The target is a periplasmic protein from Iodobacter: MKLARLILVSSAFVFAMGTVSAADTPAIPALTGDALAAAVKGNLDNDLVLQKFNLKVKGKEADVTIEGSVDEGEQMARAGNVAEQVKGVRYVFNNIVPKN

The starting design is an 85-residue minibinder: SALLEIHRGMRTEVQLAAWELKKADTPATRREVRRIIRKYRALLFAEADSPEEAKEALREVIQMGMSQFVPPEEIEAIKREFVDN

Co-folded model of the target and the binder:
Amino acid sequence: MKLARLILVSSAFVFAMGTVSAADTPAIPALTGDALAAAVKGNLDNDLVLQKFNLKVKGKEADVTIEGSVDEGEQMARAGNVAEQVKGVRYVFNNIVPKN
Amino acid sequence: SALLEIHRGMRTEVQLAAWELKKADTPATRREVRRIIRKYRALLFAEADSPEEAKEALREVIQMGMSQFVPPEEIEAIKREFVDN
Repeated sequence: MKLARLILVSSAFVFAMGTVSAADTPAIPALTGDALAAAVKGNLDNDLVLQKFNLKVKGKEADVTIEGSVDEGEQMARAGNVAEQVKGVRYVFNNIVPKN
Repeated sequence: SALLEIHRGMRTEVQLAAWELKKADTPATRREVRRIIRKYRALLFAEADSPEEAKEALREVIQMGMSQFVPPEEIEAIKREFVDN
């Protein structure tokens, strides 16, 4: 009787806080907006080919926009691929303009 | 997820092909754009849950890949050719 009441109260309490318990709460939510853009920018600036171009990144929700100029179309494609591999990125709007 | 990966790959190849077309509008660069679109159209229709989903994805990636380098009227003609009747 006492145990059955305790279980019911504990279950109701845990269910009332169900988002915490049922979620197996992720420690960190996915990056979005400016924070996501900063993560993508960091990856571009760490890329040995792309770092010299100082590419700019804007974020909106899970989407990012890359702006700037590169020397060749292949480097434009490389930047898009780097951004796509960053956790949380959905769409990459690649607005880079190649010189050649 | 498989559809998203196809969409990402297609966007990249379409964008490169659109850049080459802008640099030099020749029968070869025009053929390459069409070849890439046909390839990914087949992949999108195979992986999508419905024809409507495949068409929307194809429309979107043509727009996203080409808009920076190709005039809007030509983009709409390409969408009509490969997506709309």

The site on the target combines a helical face (Gly73 to Glu84), a strand (Tyr91 to Asn94) and the loop that follows it to Asn100. The binder meets it mainly with helix 1, assisted by helix 3 and an adjoining loop. Nothing here is measured in a lab: the structures are predicted, and each effect is judged by how the model scores the interface. Every change is in the binder, and each variant is compared with the parent sequence, meaning the best design so far.

The first variant combines Glu5Arg, Arg11His and Leu43Lys, and it scores above the starting design. Binder position 11 trades a salt bridge with target Glu84 for a hydrogen bond to the backbone of target Val92. Positions 5 and 43 have no lasting contact with the target before or after, but no single change can take the credit. All three are carried forward.

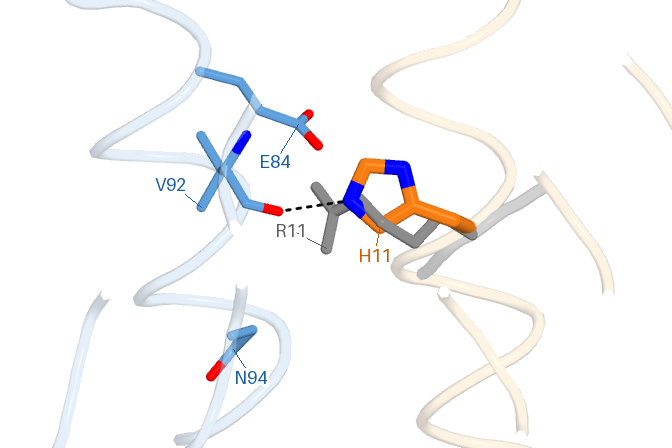
Arg11His with target Glu84, Val92 and Asn94, showing the old side chain in gray, the new one in orange and target residues in blue. Here and below, any dashes link polar atoms that lie close in one sampled model; some don't hold up in repeat predictions, and the text doesn't count them.

Leu16Phe is predicted to impair binding severely. The parent's leucine, on helix 1, rests against target Gly73 and Glu74, whereas the variant cannot be placed reliably on the target. Glycine lets a neighboring helix come very close, so there may be too little room for an aromatic ring.

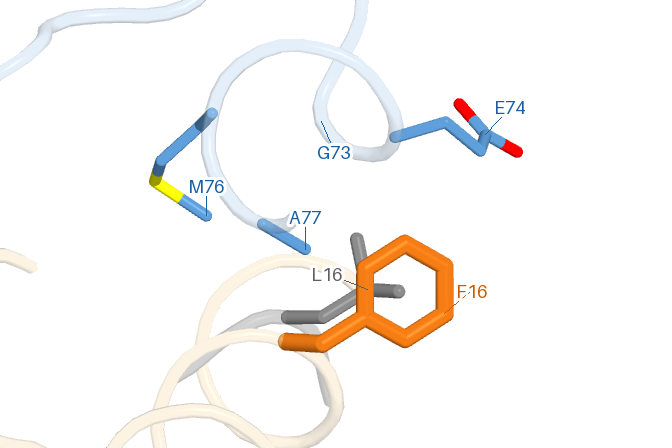
Leu16Phe with target Gly73, Glu74, Met76 and Ala77.

Together, Gln15Thr, Leu16Asn and Lys23Ser score far below the parent sequence. In the parent, Gln15 and Lys23 hydrogen-bond to the target backbone at Asn94 and Asn100, respectively, while Leu16 lies on the target helix. The variant has no dependable modelled complex. Shorter side chains may fall short of that backbone, and asparagine is a polar substitute for leucine, but these effects cannot be separated.

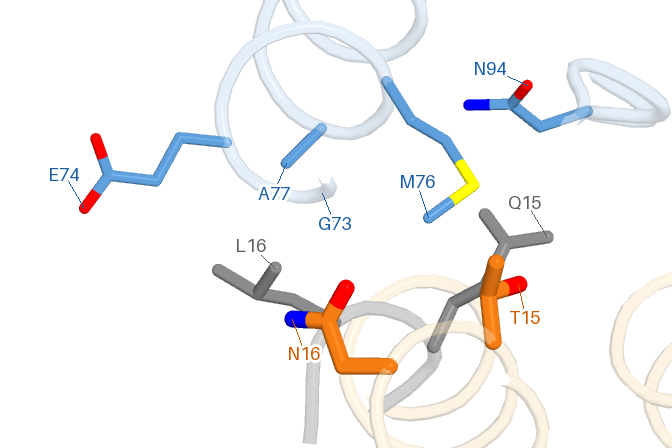
Leu16Asn and Gln15Thr with target Gly73, Glu74, Met76, Ala77 and Asn94.

The calculation strongly disfavors Trp19His. The binder's tryptophan lies against target Pro98 and Asn100, and histidine keeps only the proline contact. Aromatic faces stack well on proline, but the smaller ring probably covers too little of this loop.

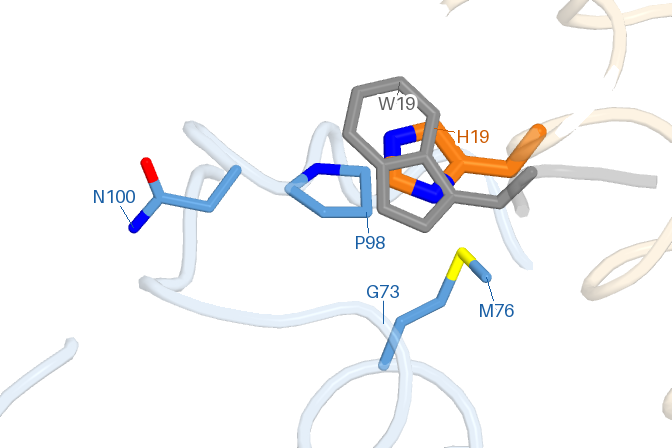
Trp19His with target Gly73, Met76, Pro98 and Asn100.

Val61Ala, in helix 3, scores far above the parent sequence and is kept. Neither side chain makes steady contact with the target. Small shifts appear elsewhere: binder Arg8 moves a hydrogen bond from the backbone of target Glu84 to that of Arg90, binder Leu16 exchanges target Glu74 for Ala77, and binder Thr12 leaves Ala77. A smaller residue may let the binder's helices settle differently, though the contacts do not explain so large a gain.

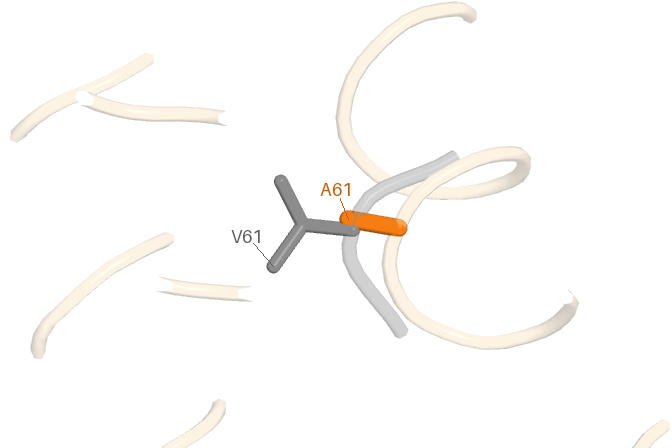
Val61Ala, with no target residue near enough to be drawn.

His7Phe is predicted to be deleterious. The new ring on helix 1 still leans on target Tyr91 and also meets target Phe13, and binder Thr12 regains target Ala77. However, binder Glu60 loses its hydrogen bond to that tyrosine, which may outweigh the added nonpolar contact.

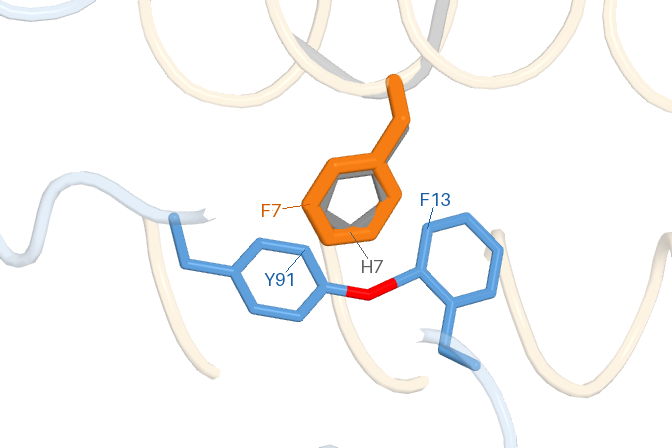
His7Phe with target Phe13 and Tyr91, the old binder overlaid on the new pose.

The variant with Arg8Asn, Leu16Arg and Trp19Leu scores far below the parent sequence, and the model finds no convincing way to dock it. The replaced residues span helix 1: Arg8 bonds to the target backbone at Val89 and Arg90, Leu16 touches target Gly73 and Ala77, and Trp19 covers target Pro98 and Asn100. Disturbing any of these could account for the result.

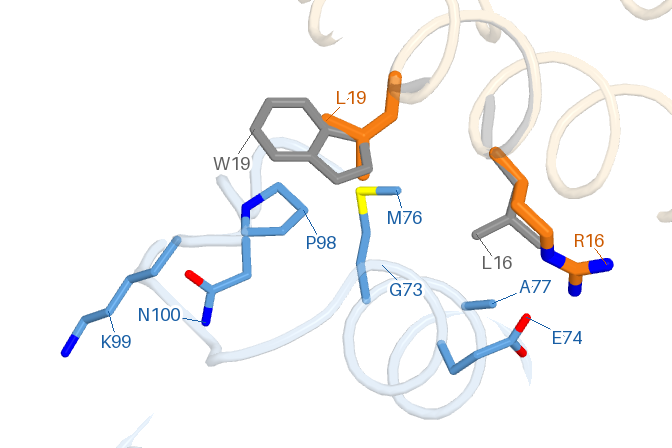
Leu16Arg and Trp19Leu, overlaid on the earlier design's pose, with target Gly73, Ala77, Pro98 and Asn100.

Combining Leu16Gln, Glu60Gln and Phe69Leu is predicted to be highly deleterious. In the parent, Leu16 sits on the target helix, Glu60 hydrogen-bonds to target Tyr91, and Phe69 reaches from the binder's loop to target Met76 and Pro98. The variant's placement is too uncertain to read. Reduced hydrophobic packing is a plausible cause, although the lost charge at position 60 could also matter.

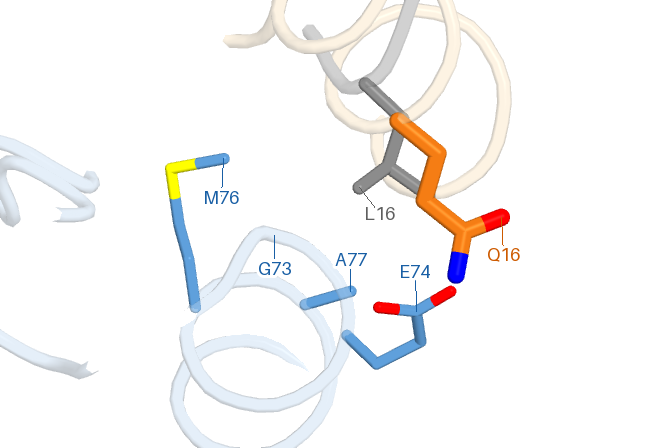
Leu16Gln with target Gly73, Glu74, Met76 and Ala77.

Leu16Phe, now in the parent carrying Ala61, is again strongly disfavored. Here the leucine nestles against target Gly73 and Ala77, and phenylalanine once more leaves no trustworthy complex. The same result in two backgrounds supports the idea of a tight space.

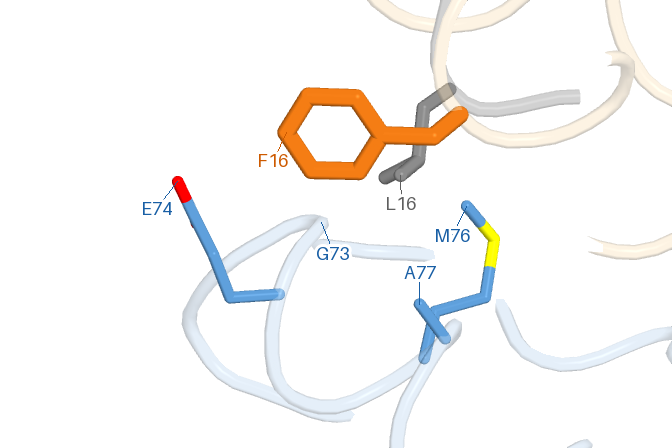
Leu16Phe beside target Gly73, Glu74, Met76 and Ala77.

His7Phe, Trp19Tyr and Gln68Ile are jointly predicted to impair binding greatly. Binder Phe7 stays on target Tyr91, while Tyr19 keeps target Pro98 and Asn100, adds Gly73 and bonds to the Asn100 backbone. Binder Ile68 still touches target Asn95, but the hydrogen bond to the backbone of target Ile96 is gone. The missing glutamine amide is one suspect, although this variant does not isolate it.

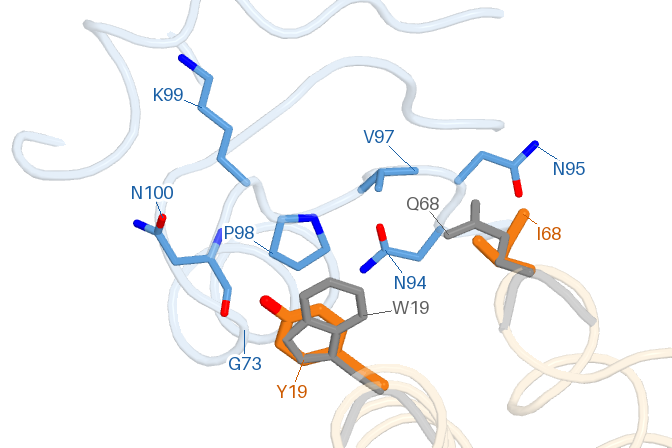
Trp19Tyr and Gln68Ile with target residues including Gly73, Asn95, Pro98 and Asn100.

With Arg8Lys, Leu16Phe and Gln68Arg, the design scores far below the parent sequence. Its position on the target is unresolved, so the fate of the backbone hydrogen bonds made by binder Arg8 and Gln68 is unknown. Leu16Phe alone has a similar effect, which means that little can be learned here about the other two changes.

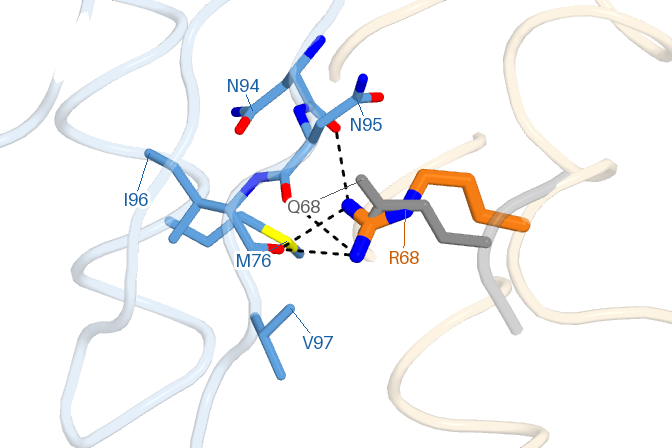
Gln68Arg with target Met76, Asn94, Asn95, Ile96 and Val97.

His7Arg is disfavored by the calculation. The arginine keeps the packing against target Tyr91 and adds a hydrogen bond to it, while binder Thr12 and Leu16 pick up target Ala77 and Glu74, respectively. These gains do not explain the decline, a reminder that more contacts need not mean a better interface.

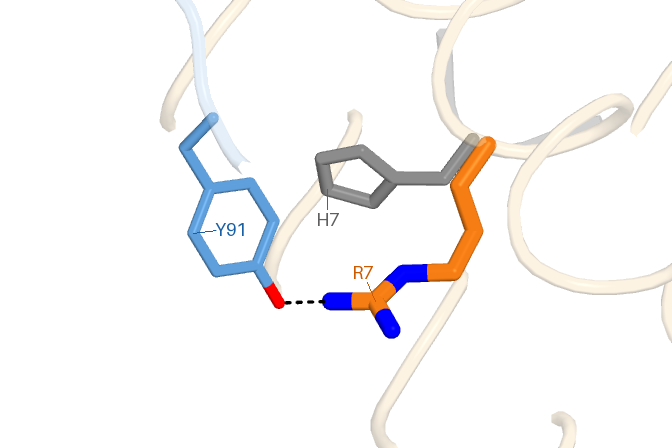
His7Arg with target Tyr91.

On its own, Gln68Arg is predicted to impair binding. The glutamine touches target Asn95 and bonds to the backbone of target Ile96. Arginine keeps both interactions and extends the bonding to the backbone of target Asn94 and Asn95, and helix 1 gains contacts too. However, binder Phe69 comes away from target Pro98, so fitting the longer side chain may cost the loop some useful packing.

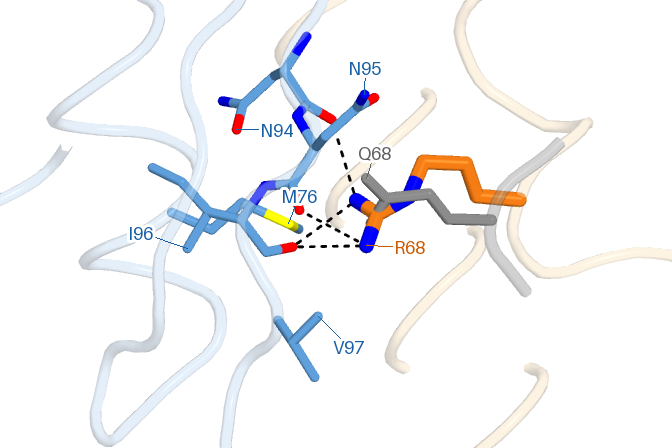
Gln68Arg beside target Met76, Asn94, Asn95, Ile96 and Val97.

Leu4Phe, Arg8Ile and Glu60Lys together score far below the parent sequence. Binder Phe4 settles on target Arg90 and Tyr91, which leucine only grazes, and Lys60 retains a hydrogen bond to that tyrosine. Binder Ile8 touches target Glu84 and Tyr91, but its hydrocarbon side chain cannot reproduce arginine's bonds to the target backbone at Val89 and Arg90. That is the most visible loss, though the other changes may contribute.

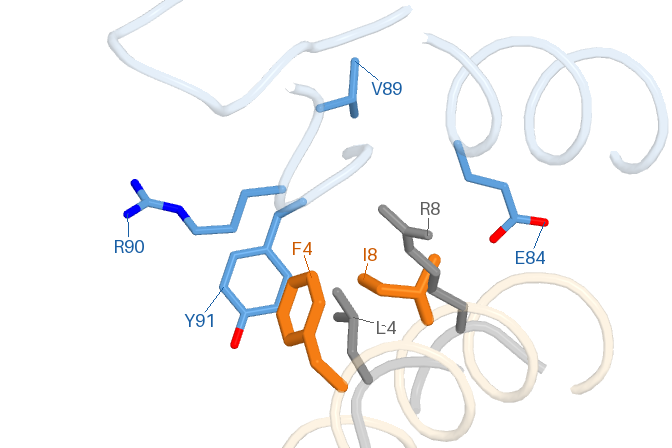
Arg8Ile and Leu4Phe with target Glu84, Val89, Arg90 and Tyr91.

Gln15Asn is predicted to be strongly deleterious. Asparagine still contacts target Met76 but loses the packing and the backbone hydrogen bond at target Asn94. Both side chains end in an amide and differ by one methylene group, so reach is the likely explanation.

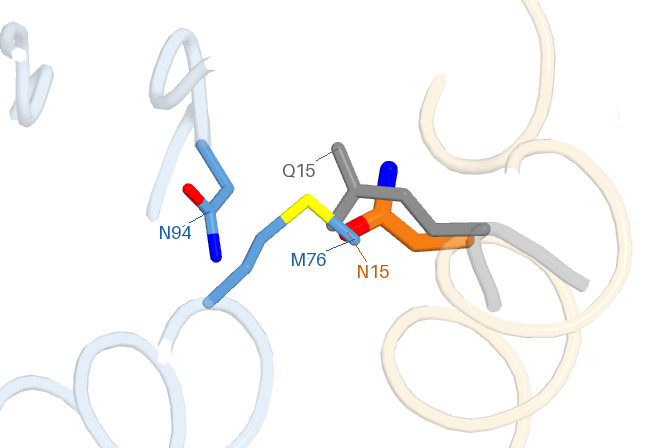
Gln15Asn with target Met76 and Asn94.

His11Lys is predicted to improve binding and joins the parent sequence. In the parent, histidine only brushes target Val92 and Asn94. Lysine forms both a salt bridge with target Glu84 and a hydrogen bond to the Val92 backbone, suggesting that its flexible chain and charged tip suit the gap between helix and strand. Meanwhile, binder Thr12 gains target Ala77, and binder Glu60 gives up its bond to target Tyr91.

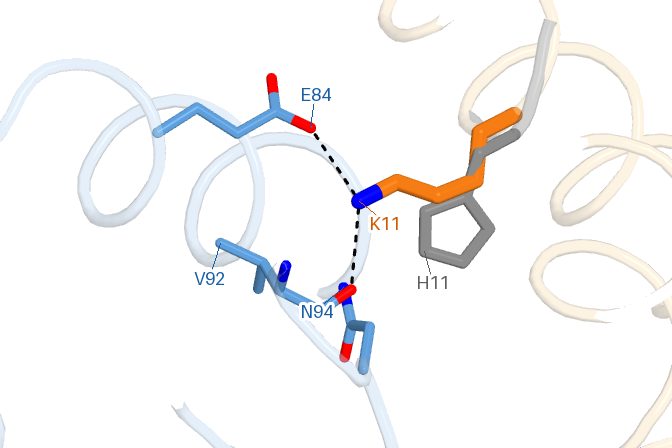
His11Lys with target Glu84, Val92 and Asn94.

The combination of Lys11Ser, Gln15Asn and Gly65Ala is heavily disfavored. Binder Ser11 holds neither of lysine's partners, Asn15 again misses target Asn94, and position 65 has no stable target contact in either form. Binder Leu4 gains contact with target Arg90 and Tyr91, evidently without compensating. Gln15Asn could suffice for this outcome, and losing the lysine probably adds to it.

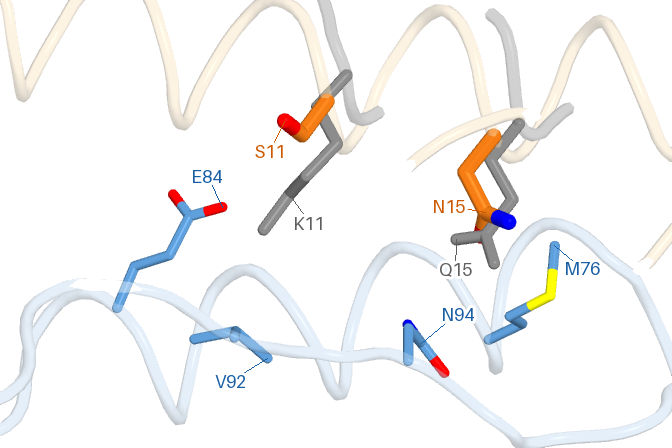
Gln15Asn and Lys11Ser with target Met76, Glu84, Val92 and Asn94.

His7Phe, now alongside Lys11, is predicted to be neutral and is not kept. Phenylalanine rests on target Tyr91, which the histidine scarcely reaches. This parent already lacks the bond from binder Glu60 to that tyrosine, which may be why the change no longer carries a clear cost.

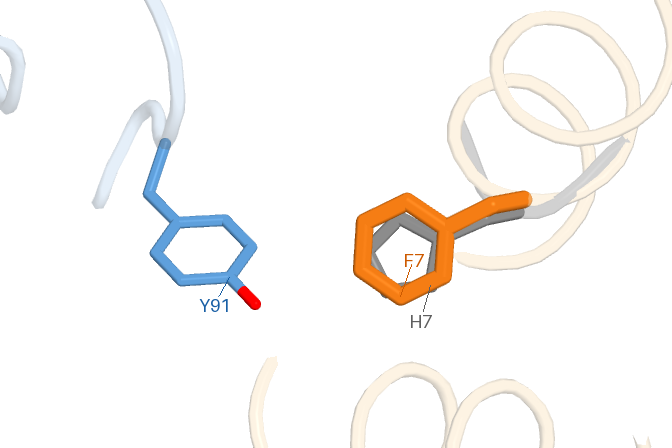
His7Phe with target Tyr91.

The best design overall is the His11Lys variant, which differs from the start by Glu5Arg, Arg11Lys, Leu43Lys and Val61Ala. It scores far above the starting design, and its interface is modelled with confidence.

Its sequence is: SALLRIHRGMKTEVQLAAWELKKADTPATRREVRRIIRKYRAKLFAEADSPEEAKEALREAIQMGMSQFVPPEEIEAIKREFVDN

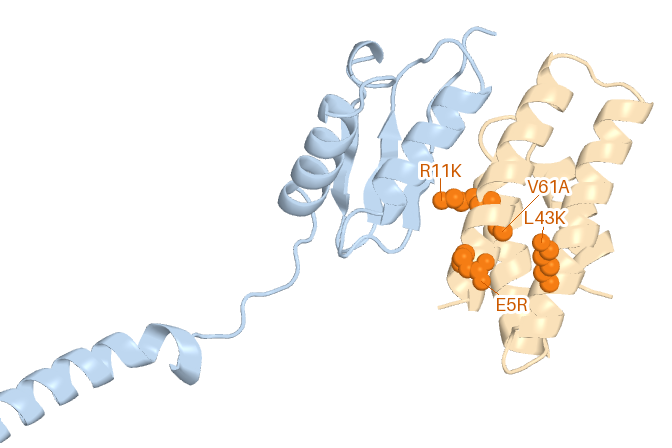
The whole final complex, with the target in pale blue, the binder in pale orange and side chains that differ from the start as orange spheres.

Against this target, the predictions favor long polar side chains that reach exposed backbone. On the binder, these are Arg8 at target Glu84 and Val89, Lys11 at target Val92 with a salt bridge to Glu84, Gln15 at target Asn94, Gln68 at target Asn95 and Ile96, and Lys23 at target Asn100. Single changes support the choices at positions 11, 15 and 68, while Arg8 and Lys23 are tested only in combinations.

The favored packing comes from binder Leu16 against the target helix around Gly73 and the broad ring of binder Trp19 over target Pro98 and Asn100. In the model, binder Phe69 also covers target Met76 and Pro98, Met64 meets target Tyr91 and Phe93, and Thr12 touches target Ala77, though none of these three is tested alone. Away from direct contact, alanine is strongly preferred to valine at binder position 61.

The calculation argues against phenylalanine at binder position 16, a shorter amide at 15, a small histidine ring at 19 and arginine at 68, and it finds no advantage in phenylalanine or arginine at 7. Overall, it rewards side chains whose size and reach fit the site more consistently than it rewards added contacts.